How does a small helical protein hold on to a surface built mostly from other helices? The site on our target, a DUF4145 domain-containing protein from Desulfovibrionaceae, mixes aliphatic side chains with serines and a few charges. A binder has to cover the greasy parts without stranding polar groups away from water. All the structures and binding outcomes here come from computation, and none from experiment.

The target sequence is: MDDFDSKRASEVFLECSDLLSGKSDREIAIIGVAYIEDILTNMLEARIVPGSIDLKREDSFSFKVNLARAVGLLRKTAYDSLKNISHIRNKFAHDYSKKNLDDEKISSRIDVIFQLNKEIFEAVKNVAEESISEEYKEELDALLKNKTYRMRIVIACAAAGLSGALPSVEQLEEPQEVLDSYH

We start from this 67-residue minibinder with two helices: EEEEEEEEEDEEKREKKKEEVLKTMAEIFQKINKTLKQGKSPKNRKKLIELLRELGIAIAKYFALFW

Predicted complex (target, then binder):
């Protein structure tokens, strides 16, 4: 079908989900971004011209997201989503925000991420509602409204999806020697 | 011209893959619902865990098609 690595994606999804399970919203944001960052770094190293730049730990997550967008690894929706995730992590890193729904700035950014991915979440919700008995629909609705759960699922899905796509990343080539064509 | 046709074919292929993943999710949800109705047992709990694992993978593949 394609080069998507479903086995790797499955392993990453479960590993990420286990890592974030039972964690505070602060821990989810900080650990989750670090986990995505590792995958994004591998994608960038698989993409950029070998030896062109050295991606250091000091390079910010936001810089890596920008670079990945610039080199064609991320659609705009993915880019905007990861930028919002980065902003949420930064809020928690400053010990400035509350840990839950009381922080309007964090809650607002989670809502933006879901709006950006509305087509995905609406499709999943519709399929679930058509398949799940009436007695379980209230529980499903409560899960889909829970901000902590929404953040966890977005991070785990992003990590898994990016990791599964990694083997299909095509490396950019060194530019051709233009000077050799001059006389 | 040729690049535009190739991009249109790639988008059509992506849309077909989206439909395939949605069908997979529907099948998984139907199995989850059936397992829930069979009652609470250690066997059914193991089956639910496996189905939730499969569901997560399907959702992640769906995300990847948009991202």

Edits are always to the binder. Each trial is compared with the reference, the best design so far, which is initially the starting one.

## Trial 1

We begin with K to D at position 17, E to M at 20 and A to R at 60. K17 and E20 have no steady contacts, while A60 grazes target C157, A160 and G161.

Predicted binding is weaker, with no reliable pose. Arginine may be too large for that spot, though the edits cannot be separated.

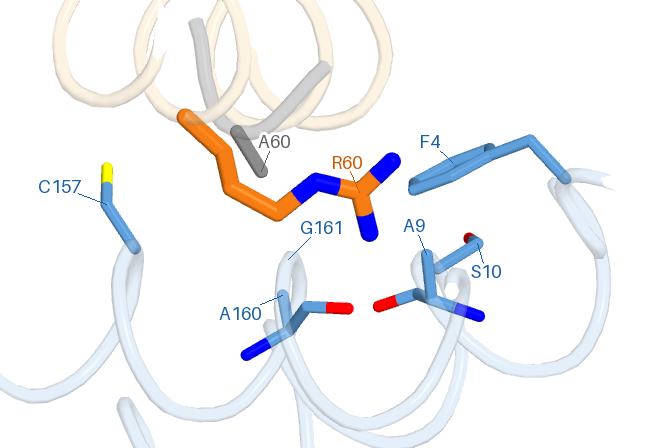
A to R at position 60, overlaid on the earlier pose near C157, A160 and G161, with the old side chain gray, the new one orange and target residues blue. In every panel, a dashed line is a polar contact in that particular model; the description keeps to bonds found in a majority of the models.

## Trial 2

Next come F to T at position 29, R to Y at 53 and G to T at 56. F29 lies against target V127, A128, S131 and I132, R53 meets target L14, and G56 brushes target F13.

The predicted loss is large, and no convincing pose emerges. Removing the ring from a mostly hydrophobic patch is one plausible cause.

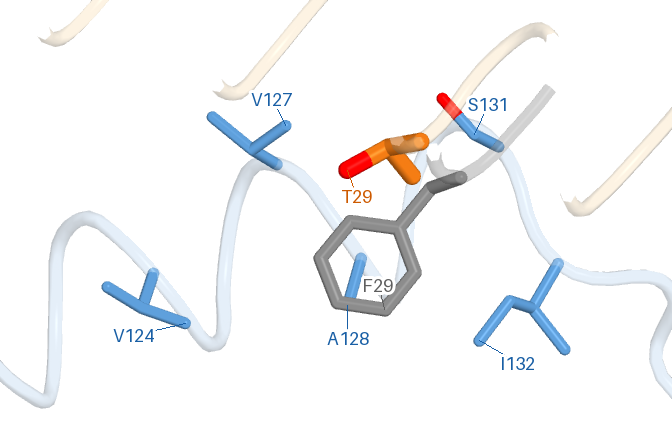
F to T at position 29, with target V124, V127, A128, S131 and I132.

## Trial 3

Here we try Q to M at position 30, F to Y at 63 and W to Y at 67. Q30 skims target S131, and F63 contacts target N117, I120, F121 and C157. The terminal W67 rests on target A78, S81, L82 and A158, and hydrogen-bonds to N117 and the R75 backbone.

This is a far poorer predicted binder, without a dependable pose. Tyrosine could bury a hydroxyl at 63, and at 67 it lacks the indole's breadth and NH.

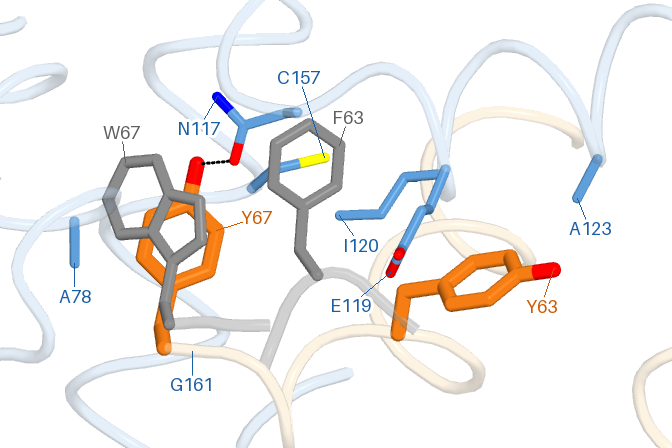
F to Y at position 63 and W to Y at 67, with target A78, N117, I120 and C157.

## Trial 4

Consider F to I at position 66, where the ring at the end of the second helix touches target E119 and I120.

The edit is predicted to be beneficial, and we have a new reference. I66 keeps the I120 contact, while binder Y62 leaves target A123 and hydrogen-bonds to E119. The smaller side chain may give tyrosine access to the carboxylate.

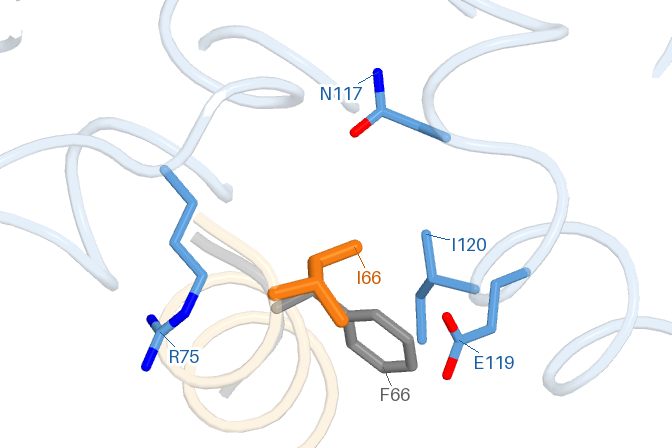
F to I at position 66, beside target E119 and I120.

## Trial 5

Now we pair R to Y at position 53, facing target L14, with I to W at 66, facing target I120.

The pair is predicted to be deleterious. Y53 adds a contact with target S17, and W66 reaches target E119 and hydrogen-bonds through its backbone to R75. But binder Y62 loses E119, which fits the idea that a ring at 66 competes with it. Y53 may also contribute.

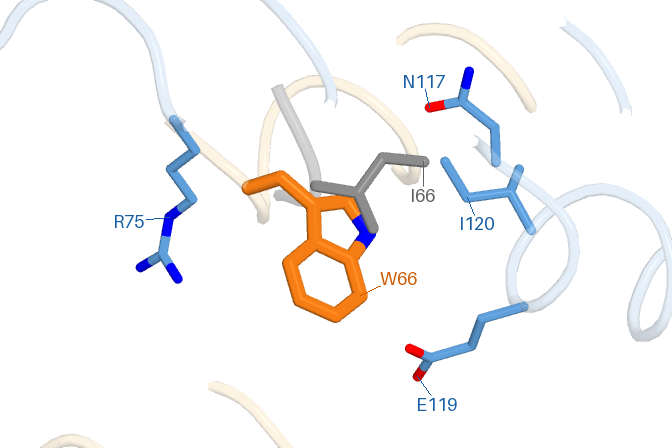
I to W at position 66, with target R75, E119 and I120.

## Trial 6

The edits are K to M at position 18 and L to Y at 36. K18 forms a salt bridge with target E119, and L36 leans on target Y136.

Predicted binding is much weaker, and the pose is uncertain. Methionine cannot keep the salt bridge, and tyrosine may crowd Y136. Either could be responsible.

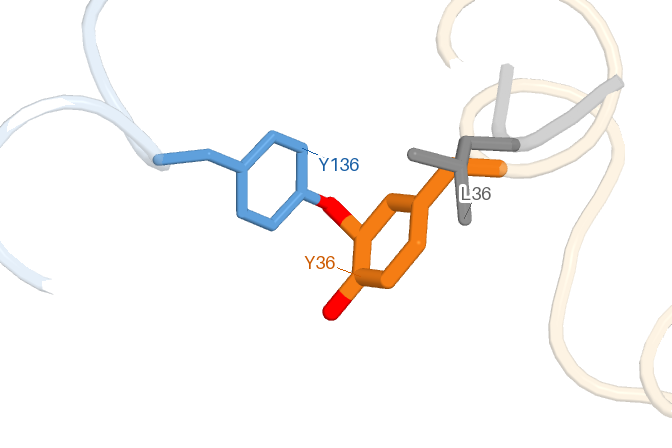
L to Y at position 36, next to target Y136.

## Trial 7

We try F to L at position 29 alone. In the reference, this first-helix ring spans target V124, V127, A128, S131 and I132.

The result is a large predicted loss. L29 retains only V127, and binder I66 loses target I120. Leucine is hydrophobic too, so the ring's size and flat shape seem to matter.

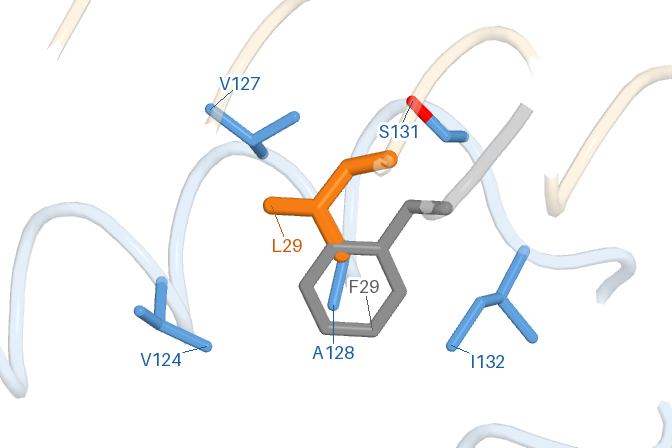
F to L at position 29, with target V124, V127, A128, S131 and I132.

## Trial 8

Take R to P at position 14, where the arginine lies against target R75, positive charge beside positive charge.

The edit is predicted to be neutral, so the reference stays. P14 makes no lasting contact. Perhaps the repulsion is minor, or its relief is offset by lost packing and proline's cost to a helix.

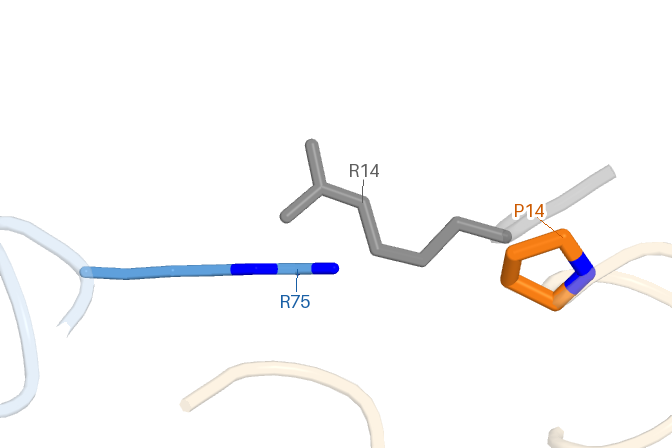
R to P at position 14, near target R75.

## Trial 9

We combine L to V at position 36 with A to S at 60. L36 touches target Y136, and A60 touches target A160.

Both together are predicted to be tolerated, without displacing the reference. V36 lets go of Y136, while S60 meets target C157 and A160. The Y136 contact looks dispensable, unless serine compensates.

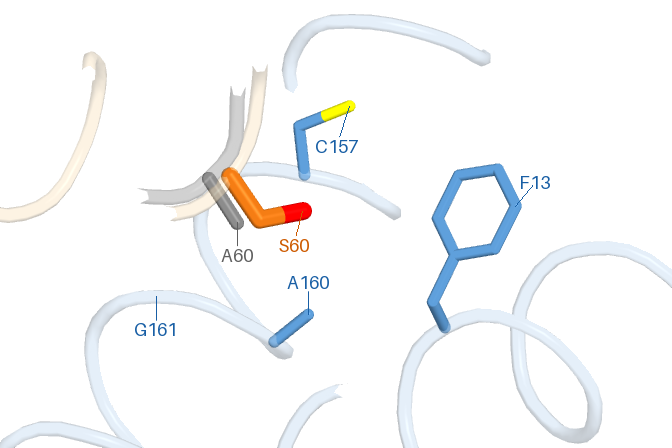
A to S at position 60, with target C157, A160 and G161.

## Trial 10

Here the edits are M to G at position 25, which contacts target V124, and I to Y at 57, which contacts target S10.

They are predicted to be severely damaging, leaving no trustworthy pose. Glycine removes packing and can loosen a helix, while tyrosine may not fit against the target's first helix.

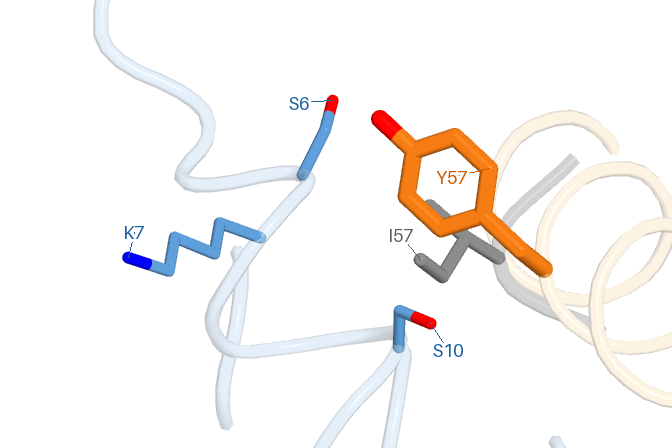
I to Y at position 57, with target S6, K7 and S10.

## Trial 11

Next are I to V at position 57 and K to R at 61. I57 sits on target S10, and K61 on target M1 and F4.

We get a predicted gain, and both edits enter the reference. V57 touches target A9 as well as S10, R61 keeps F4, and binder F63 picks up target A158. Valine may let the helix settle closer, but arginine could equally deserve the credit.

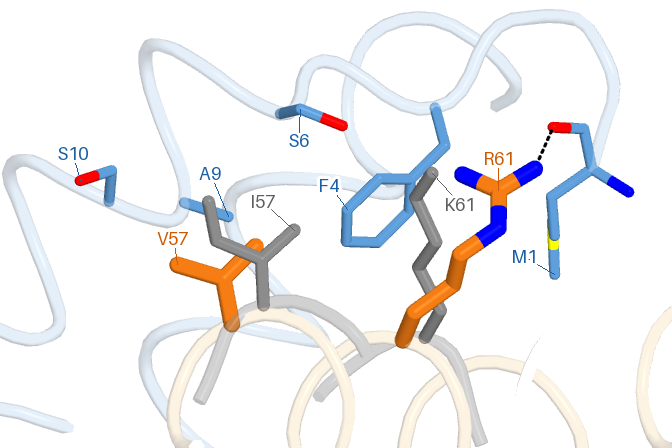
I to V at position 57 and K to R at 61, with target F4, A9 and S10.

## Trial 12

We make E to D at position 7, an acidic residue with no steady target contact.

Predicted binding is essentially unchanged, and we keep the reference. D7 also stays clear of the target, so shortening it probably matters little.

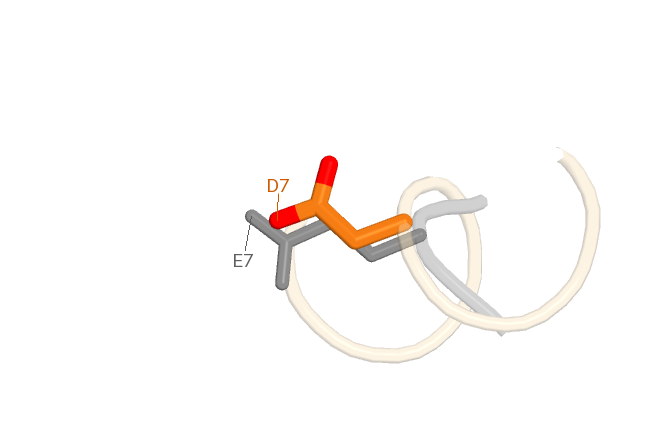
E to D at position 7, with no target residue near enough to draw.

## Trial 13

This trial brings K to S at position 17, F to L at 29 and V to I at 57. In this reference K17 has a salt bridge to target D2, F29 covers target V124, V127, A128 and I132, and V57 meets target A9 and S10.

The variant is a much poorer predicted binder. S17 loses D2, L29 loses V124, and I57 loses A9. Leucine is the leading suspect, given trial 7.

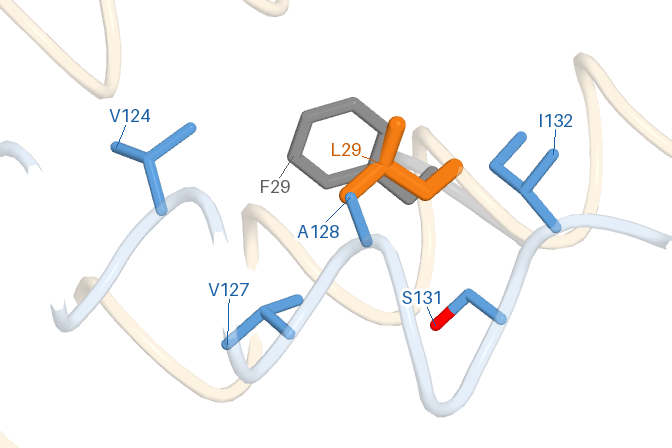
F to L at position 29, facing target V124, V127, A128 and I132.

## Trial 14

Now come L to K at position 22, N to D at 33 and R to A at 53. L22 grazes target A123 and V127. N33 contacts target I132 and hydrogen-bonds to S133, including its backbone, and R53 touches target L14.

The set is predicted to be advantageous and becomes the reference. K22 lies against V127, while D33 and A53 preserve their predecessors' contacts. Binder M25 gains target V127, and I66 gains target T77. Aspartate may accept serine's hydrogen bonds more strongly, but no edit is isolated.

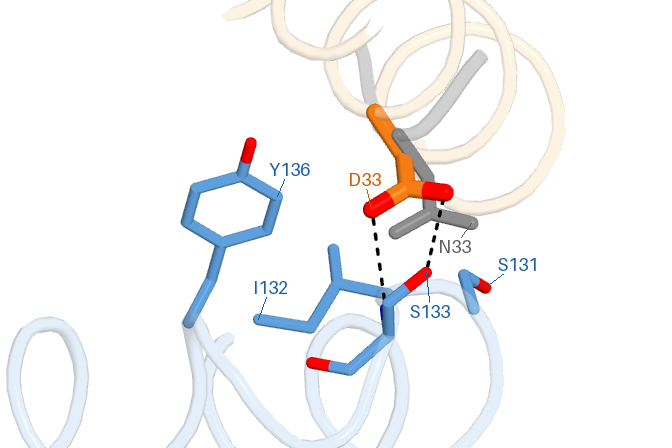
N to D at position 33, with target I132 and S133.

## Trial 15

We test F to V at position 29, where the ring still covers target V124, V127, A128 and I132.

Predicted binding is far weaker. V29 touches only target S131, and binder D33 no longer packs against target S133. Like leucine, valine seems too small to bridge the patch.

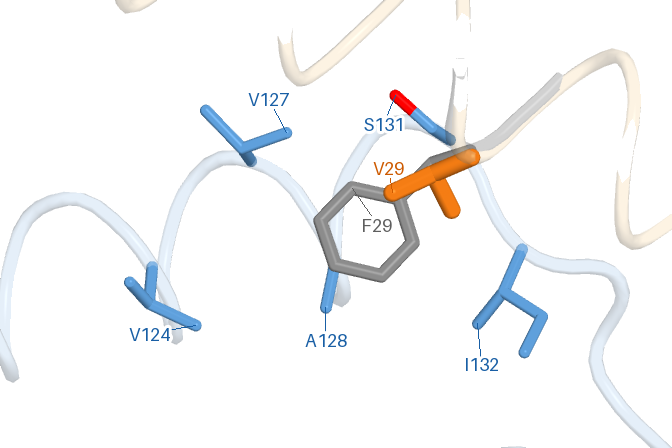
F to V at position 29, with target V124, V127, A128, S131 and I132.

## Trial 16

Consider K to R at position 17, which has no steady contact in the present reference.

The edit is predicted to be neutral and is not kept. R17 touches target M1 and forms a salt bridge with D2, while binder R61 loses its own bridge to D2. One ion pair apparently just replaces another.

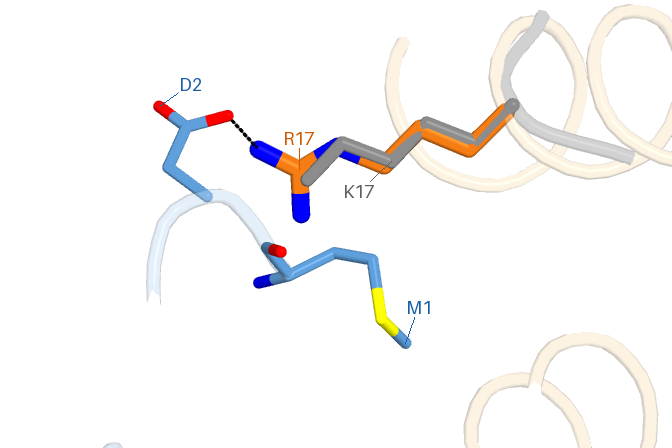
K to R at position 17, near target M1 and D2.

## Trial 17

We make F to L at position 63, whose ring nestles among target I120, V154, C157 and A158.

This is predicted to be strongly deleterious. L63 touches only target N117 and C157, and several contacts along the binder's first helix disappear. Leucine probably underfills a pocket that helps position the whole binder.

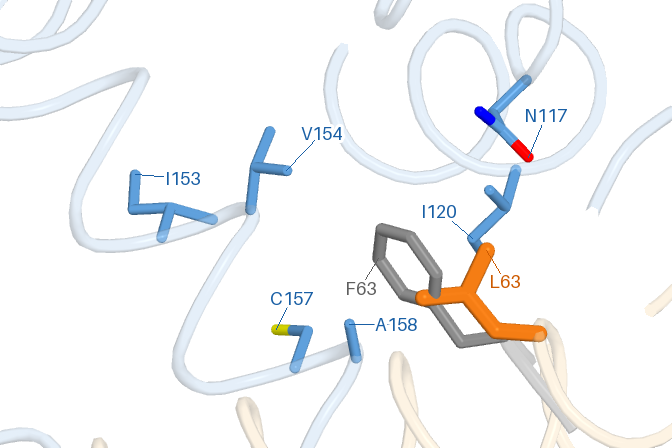
F to L at position 63, with target N117, I120, V154, C157 and A158.

## What the target wants

The best design comes from trial 14 and carries the edits of trials 4, 11 and 14. It is a far better predicted binder than the start, with a confidently modelled interface.

Its sequence is: EEEEEEEEEDEEKREKKKEEVKKTMAEIFQKIDKTLKQGKSPKNRKKLIELLAELGVAIARYFALIW

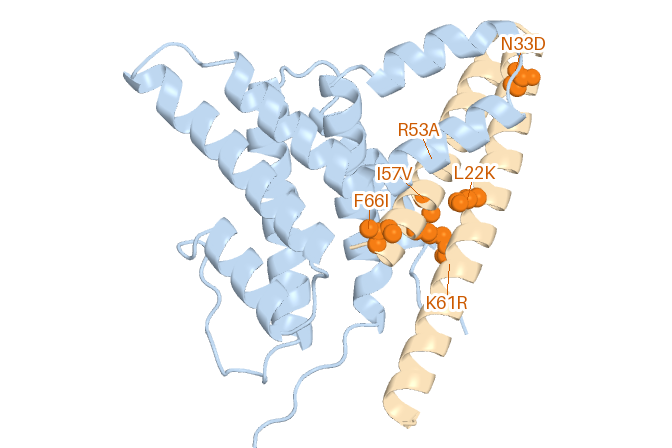
The final complex, with the target pale blue, the binder pale orange and side chains that differ from the start as orange spheres.

The predictions favor phenylalanine at binder positions 29 and 63, each filling a hydrophobic patch, and even leucine is costly at either. W67 and M25 also cover hydrophobic surface, though each was edited only alongside other positions.

Around this core, the predictions favor isoleucine over a ring at 66, apparently leaving Y62 free to bond with target E119. The best design also pairs binder K18 with target E119, R61 with target D2, and D33 with target S133. K22, D33, A53, V57 and R61 have support only as members of groups.

Positions 7, 14 and 17 accept some change with little predicted effect. Bulky replacements at 36, 57 and 60 appear only in poorer predicted binders, always with other edits, so they call for caution. The clearest thing to avoid, by these predictions, is shrinking either phenylalanine.